Designing a minibinder against a PC4 domain protein from Erythrobacteraceae

A tryptophan on a beta strand is the most distinctive residue of this site, which spans largely nonpolar strands and an adjoining helical stretch. The target is a transcriptional coactivator p15 (PC4) C-terminal domain-containing protein from Erythrobacteraceae.

Target sequence: MTIFEQEHGRHVWRLEATVWNGEARLQVWPWYQPKDGGDLRPCAARFGGGFAIPLERLDELKAALETIDQRGGSA

The starting binder is a helical design of 88 residues: MSRARRRLTKMFLISALVLVELLENGASEEVIQIAAKDIISAGIGLHDGVEDSSPLERSFEKDMREIARKSNISKETAEMYIRIVKNQ

Predicted complex (target, then binder):
Amino acid sequence: MTIFEQEHGRHVWRLEATVWNGEARLQVWPWYQPKDGGDLRPCAARFGGGFAIPLERLDELKAALETIDQRGGSA
Amino acid sequence: MSRARRRLTKMFLISALVLVELLENGASEEVIQIAAKDIISAGIGLHDGVEDSSPLERSFEKDMREIARKSNISKETAEMYIRIVKNQ
């Protein structure tokens, strides 16, 4: 499911909620218009790609960010 | 890792956390789109190797405060996220 997209340069950047190997994740990825026209296609990963975050890992990330804040907040 | 890249990474991850909480709590489409835009903007900044993250930081701070006004995400949580991004 595409949540949001934005044109940038020669690409369309898409934020999508997807399922990969049975796990839900958020993916940010550039897409391009083929030279012949037609539907947008994802850019190949070998050219840089984008980012993905498994949704099940977000609680761990939240805890890590709060740890960083406590150290910085103590200053 | 540069300061800009460090801050963009924090903005990206925090905006993703916020988006998921908004979706789970049934937030309005308007509010969901604010978080989604911030995720994409940070991702593009990281991809492009932006050297100055200050414009994106200002947008992120404004957006976190607006999300707090319009959702179940508390003002305290929004201010914590802003502080984390600015932390050295």
């Amino acid at each position: 499911m595409t949540i949001f997209e934005q044109e940038h340069g020669r690409h369309v950047w898409r934020l999508e909620a997807t399922v990969w190997n049975g796990e839900a994740r958020l993916q940010v990825w550039p897409w391009y218009q083929p030279k012949d026209g037609g539907d947008l296609r994802p850019c190949a990963a070998r050219f840089g790609g984008g980012f993905a975050i498994p949704l099940e890992r977000l609680d761990e990330l939240k805890a890590a960010l709060e740890t960083i804040d406590q150290r910085g907040g103590s200053a | 890792m540069s300061r800009a890249r460090r801050r963009l990474t924090k903005m990206f991850l925090i905006s993703a956390l916020v988006l998921v909480e908004l979706l789970e709590n049934g937030a309005s489409e308007e509010v969901i789109q604010i978080a989604a835009k911030d995720i994409i903007s940070a991702g593009i900044g990281l991809h492009d190797g932006v050297e100055d993250s200050s414009p994106l930081e200002r947008s992120f701070e404004k957006d976190m405060r607006e999300i707090a006004r319009k959702s179940n995400i508390s003002k305290e949580t929004a201010e914590m996220y802003i502080r984390i991004v600015k932390n050295q």

All structures and effects described here are computed, and none rests on a binding measurement. Each variant mutates the current lead, meaning the best binder so far, and is compared with it.

1. Gly43→Leu adds a side chain in helix 2, where the glycine only grazes target Phe51. Predicted affinity falls, and the starting design remains the lead. No reliable bound arrangement emerges, possibly because leucine needs more room than the target's strands leave here.

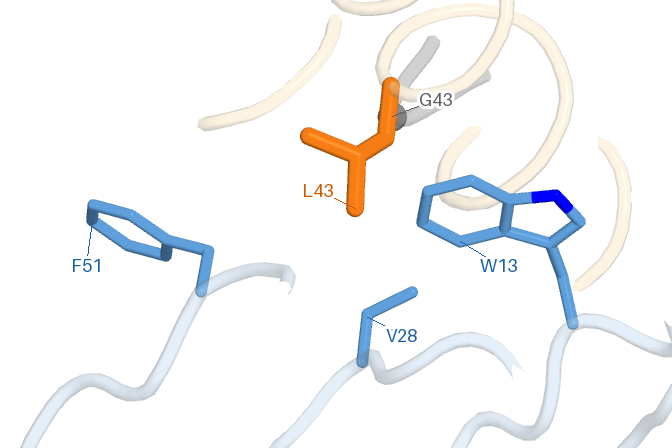
Gly43→Leu, with the old residue in gray, the new one in orange, and target Trp13, Val28 and Phe51 in blue. Dashes in these pictures mark polar contacts in a single prediction; the description keeps to bonds found in a majority of the models.

2. Leu46→Tyr and His47→Met alter helix 2 residues that rest against target Phe51 and Trp13, respectively. The pair is predicted to bind worse and is dropped. The binder cannot be placed with confidence, so neither mutation can be singled out.

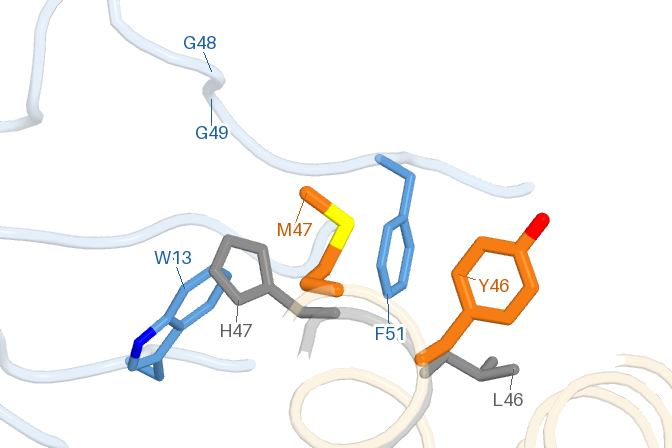
Leu46→Tyr and His47→Met beside target Trp13, Gly48, Gly49 and Phe51.

3. Ile39→Met changes a helix 2 residue that touches target Leu15. Predicted affinity rises sharply, making this the current lead. Methionine keeps that contact and reaches target Leu26 and Val28, while binder Leu19 gains target Ile3 and Leu15, although binder Phe12 and Ile40 lose some contacts. A longer, flexible side chain probably fits this nonpolar surface better than a branched one.

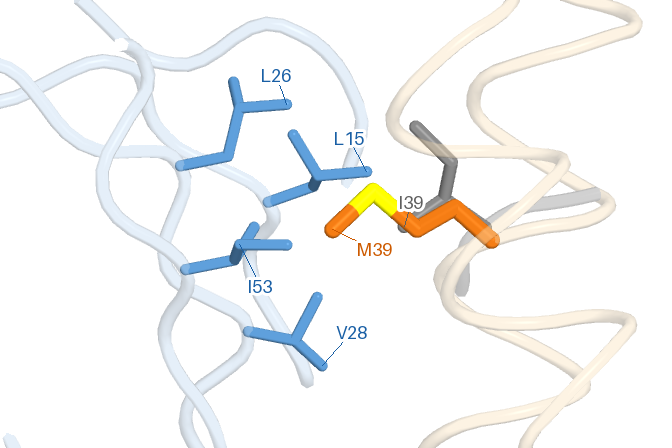
Ile39→Met among target Leu15, Leu26, Val28 and Ile53.

4. Leu23→Met in helix 1 comes with Ile40→Val in helix 2. The leucine just brushes target Ile3, and the isoleucine meets target Phe4, Trp13 and Arg14. The predicted effect is positive, and both are carried forward. Met23 settles against target Ile3, and Val40 covers target Phe4, Leu15 and Val28. Closer nonpolar packing at either position could account for the gain.

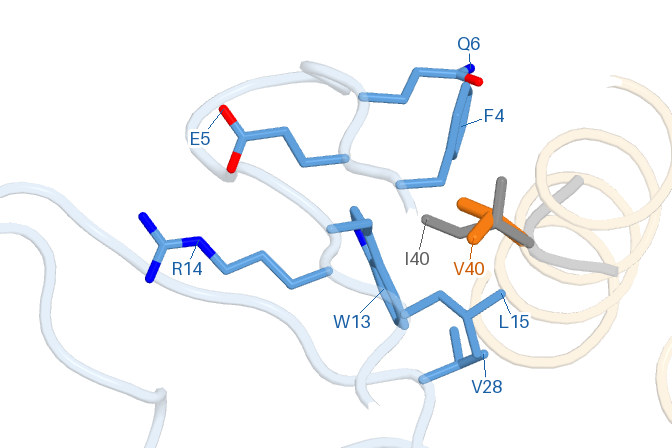
Ile40→Val near target Phe4, Trp13, Arg14, Leu15 and Val28.

5. Leu13→Trp in helix 1 and His47→Asp in helix 2 replace residues touching target Leu61 and Trp13, respectively. Predicted affinity is about the same, so the lead stands. Both contacts survive, with the new tryptophan adding target Ile53 and the aspartate adding target Phe51. The cost of a charge beside aromatic rings may offset the extra packing.

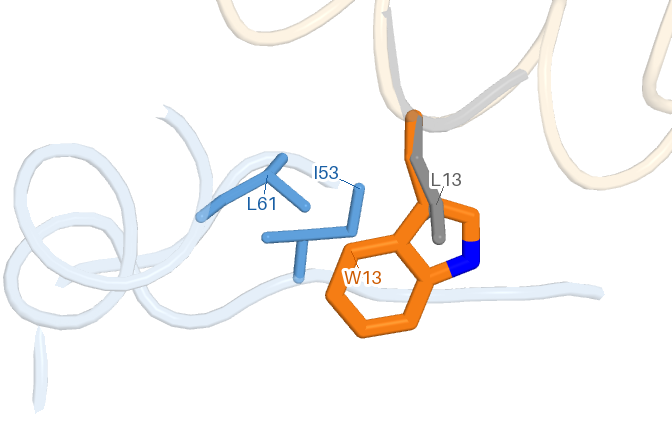
Binder Leu13→Trp with target Ile53 and Leu61.

6. Lys10→Leu and Val20→Ala both lie in helix 1. The lysine has no lasting target contact, while the valine sits against target Leu26 and Leu58. Together they are predicted to boost binding, and both join the lead. Leu10 only skims target Leu65, and Ala20 lightly touches target Leu26, Leu55 and Leu58. These contacts do not explain the gain, though both new residues generally favor helices.

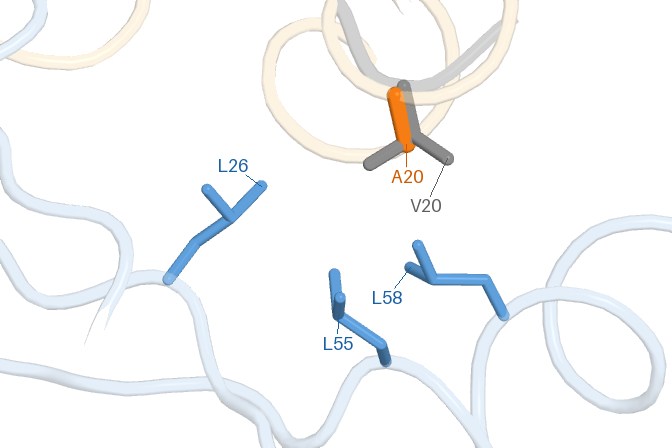
Val20→Ala facing target Leu26, Leu55 and Leu58.

7. Met23→Leu in helix 1 and Ala36→Ile in helix 2 change residues contacting target Ile3 and Phe4, respectively. The predicted effect is negative, and neither is kept. Ile36 spans target Ile3, Phe4 and Leu15, but Leu23 makes no stable contact, and binder Leu19 loses target Ile3, Leu15 and Leu26. The isoleucine may crowd out Leu19, though losing the methionine could also matter.

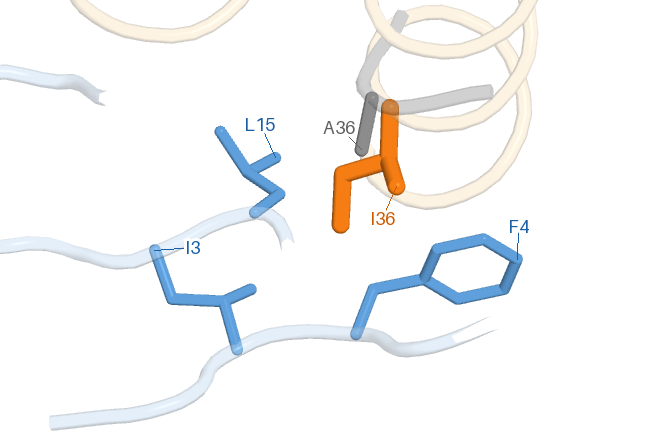
Ala36→Ile next to target Ile3, Phe4 and Leu15.

8. Met39→Arg replaces the helix 2 methionine lying across target Leu15, Leu26 and Val28. Predicted affinity falls steeply, so methionine stays. Arginine still touches target Leu15 and Val28 but trades packing against Leu26 for a hydrogen bond to its backbone. Binder Glu21 also loses its salt bridge to target Lys62, and binder Val40 loses target Val28. Burying a charge in this nonpolar patch is the likely cost.

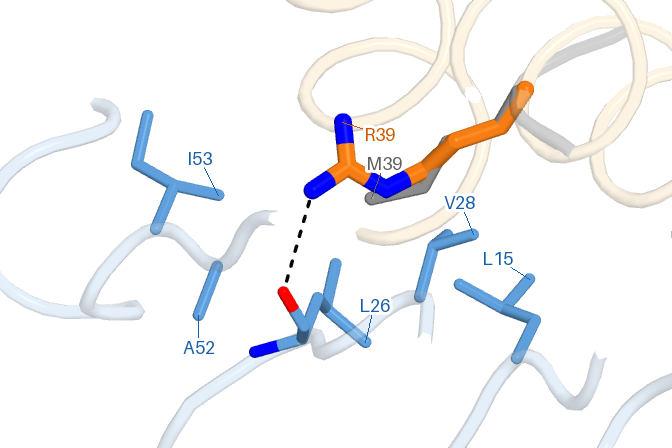
Met39→Arg amid target Leu15, Leu26, Val28, Ala52 and Ile53.

9. Leu17→Ile in helix 1 is paired with Gly43→Ala in helix 2. The leucine leans on target Leu58 and Lys62, and the glycine scarcely reaches target Phe51. Predicted binding holds level, leaving the lead unchanged. Ile17 adds target Leu61, and Ala43 meets target Val28 and Phe51. Position 43 appears to have room for a methyl group, though not for the leucine tried earlier.

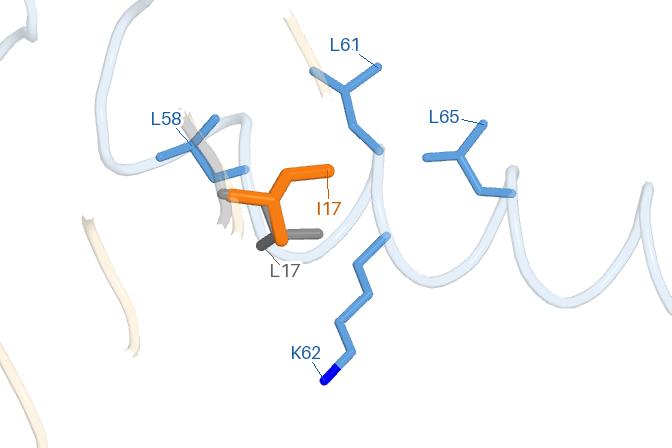
Leu17→Ile with target Leu58, Leu61, Lys62 and Leu65.

10. Ala16→Phe in helix 1 accompanies Ala36→Val in helix 2. Ala16 lightly contacts target Leu26, Ile53 and Leu58, while Ala36 rests on target Phe4. This variant is predicted to bind far worse and is discarded. No dependable complex is modelled. Crowding is plausible at either position, since a lightly touching alanine may still have little space around it.

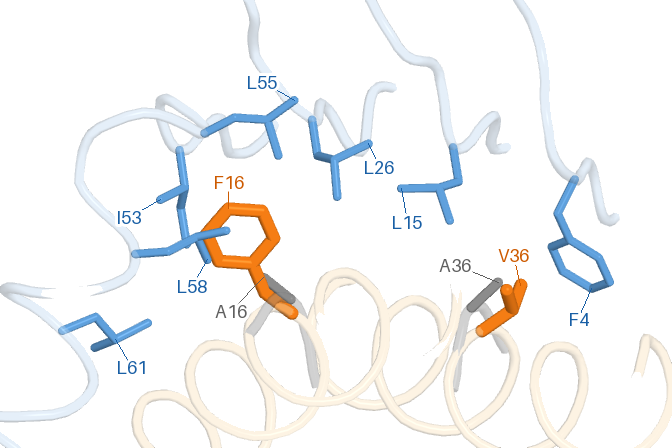
Ala16→Phe and Ala36→Val with target residues including Phe4, Leu26, Ile53 and Leu58.

11. Ile84→Ala shortens a helix 4 residue lying against target Leu65 and Asp69. The predicted effect is neutral, and the lead keeps isoleucine. Alanine retains only a faint contact with target Leu65. Elsewhere, binder Ala16 gains target Leu58 and binder Leu13 loses target Leu61. Bulk at position 84 seems to contribute little.

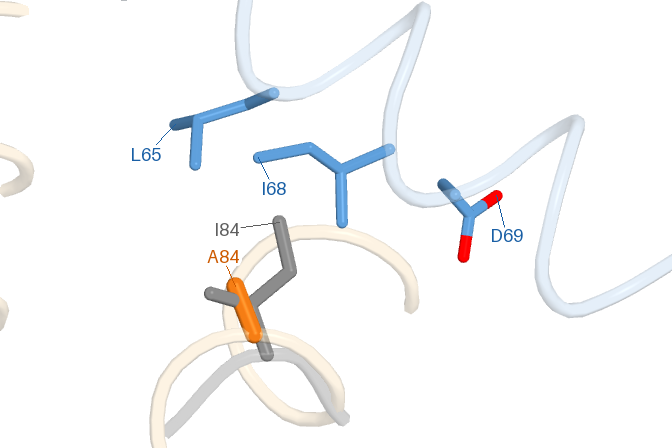
Ile84→Ala opposite target Leu65, Ile68 and Asp69.

12. Leu17→Ile now appears alone, at the helix 1 position touching target Leu58 and Lys62. Predicted affinity hardly moves, so leucine remains. Isoleucine again adds target Leu61, suggesting that either isomer covers this patch adequately. The result also implies that Gly43→Ala is roughly neutral in variant 9.

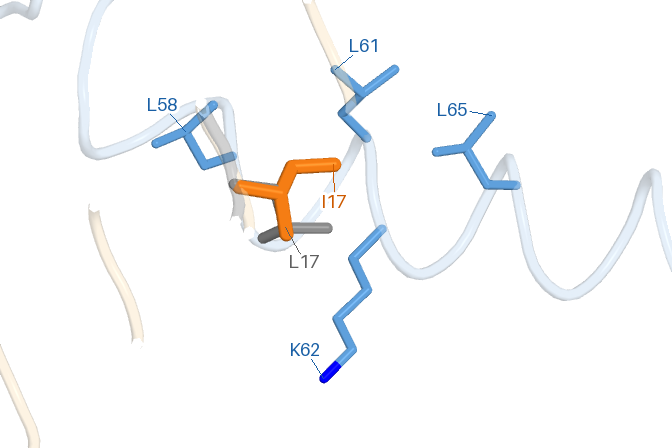
Leu17→Ile alongside target Leu58, Leu61, Lys62 and Leu65.

13. Ile14→Tyr puts an aromatic ring in helix 1 where isoleucine contacts target Leu65. It is predicted to diminish binding and is set aside. Tyrosine keeps the contact, and binder Phe12 and Leu13 gain target Ile53. However, binder Ile84 loses target Leu65, and the salt bridge from binder Glu21 to target Lys62 breaks. The ring may shift how the binder sits on the target helix.

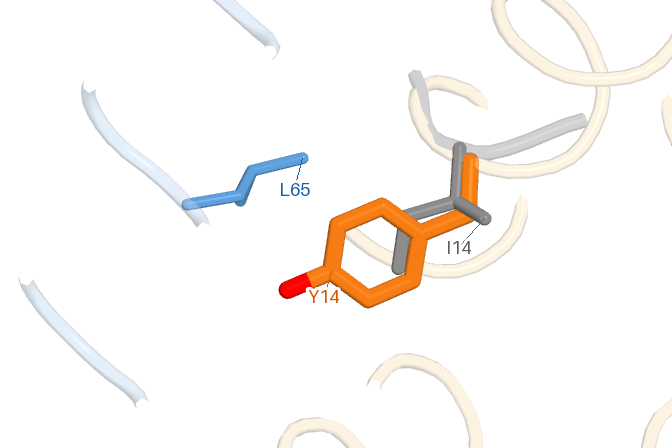
Ile14→Tyr beside target Leu65.

14. Asp48→Gln removes the charge from a helix 2 residue that hydrogen bonds to target His8. Predicted binding is essentially unchanged, and aspartate stays. Glutamine preserves the bond and also lies against the histidine, so a neutral polar partner appears to serve equally well.

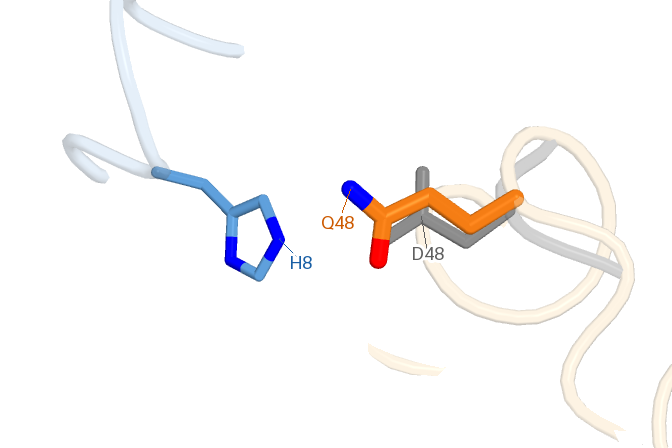
Asp48→Gln with target His8.

15. Glu21→Asp shortens the helix 1 residue that forms a salt bridge with target Lys62, while Glu29→Lys reverses a helix 2 charge with no regular target partner. The variant is predicted to bind about as well as the current lead, which stands. Neither new residue holds a target contact, suggesting that this salt bridge is worth little, as is common for exposed ones.

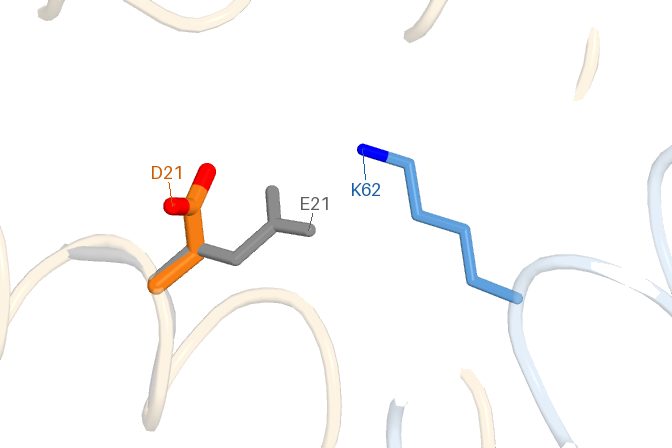
Glu21→Asp near target Lys62.

16. Ile32→Val and Leu46→Phe are both in helix 2, where the isoleucine grazes target Ile3 and the leucine meets target Phe51. Predicted affinity stays level, and neither is adopted. Each new residue keeps the old contact, and binder His47 also reaches target Phe51. Position 46 seems to accept a ring, so ring bulk alone is unlikely to explain variant 2.

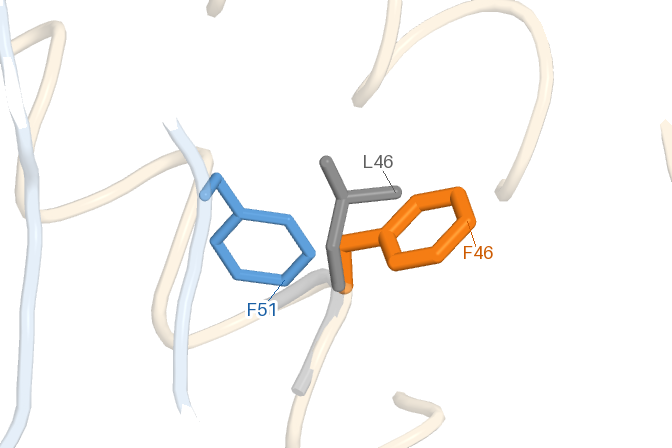
Leu46→Phe facing target Phe51.

17. Ile14→Val trims the helix 1 side chain resting on target Leu65. The predicted effect is negligible, and the lead is retained. Valine only brushes that leucine, so position 14 apparently tolerates a smaller side chain more readily than the larger tyrosine.

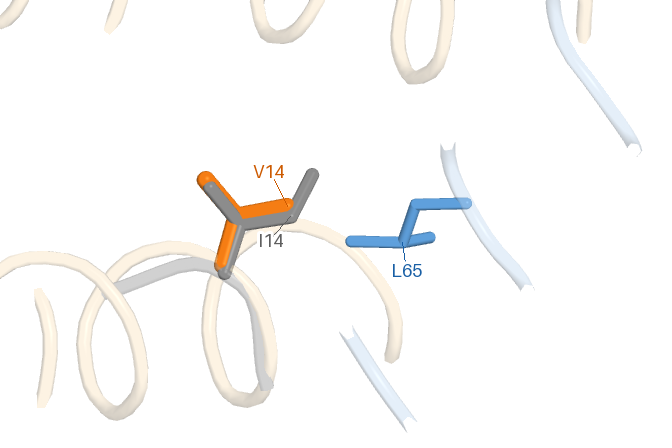
Ile14→Val next to target Leu65.

The best design overall is variant 6, carrying Lys10→Leu, Val20→Ala, Leu23→Met, Ile39→Met and Ile40→Val. It is predicted to bind far better than the start, and its interface is modelled with confidence.

Final sequence: MSRARRRLTLMFLISALVLAELMENGASEEVIQIAAKDMVSAGIGLHDGVEDSSPLERSFEKDMREIARKSNISKETAEMYIRIVKNQ

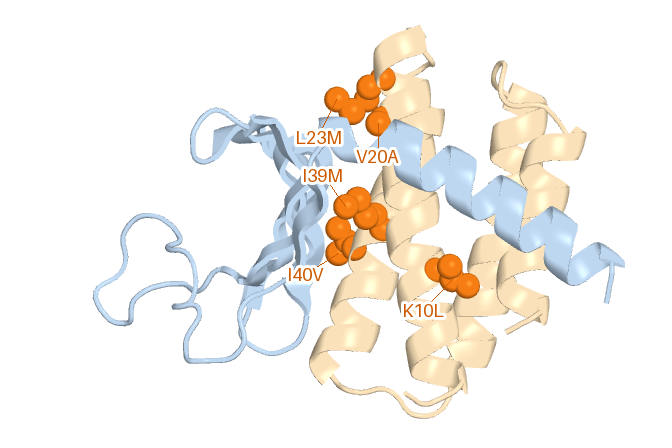
The whole final complex, with the target pale blue, the binder pale orange and side chains that differ from the start as orange spheres.

The predictions favor a binder that fits nonpolar side chains closely against the target's strands. The clearest preference is for flexible, uncharged Met39 over target Leu15, Leu26 and Val28. Binder Leu19, Met23 and Val40 extend this patch toward target Ile3 and Phe4. Met23 with Val40, like Leu10 with Ala20, is favored as a pair, with the individual contributions unresolved.

Around that core, binder Phe12 and Leu46 cover target Phe51, binder Ile44 and His47 meet target Trp13, and aspartate or glutamine at position 48 hydrogen bonds to target His8. Medium aliphatic side chains at binder positions 13, 14 and 17 suit the target helix, while the Glu21 salt bridge and the bulk of Ile84 appear dispensable.

The predictions disfavor arginine at binder position 39, leucine at 43, tyrosine at 14, and Tyr46 combined with Met47. Alanine is the safer choice at 16 and 36, although larger residues there appear only in paired mutations. Extra contacts alone often leave predicted affinity unchanged, so side chains are best sized to the space available.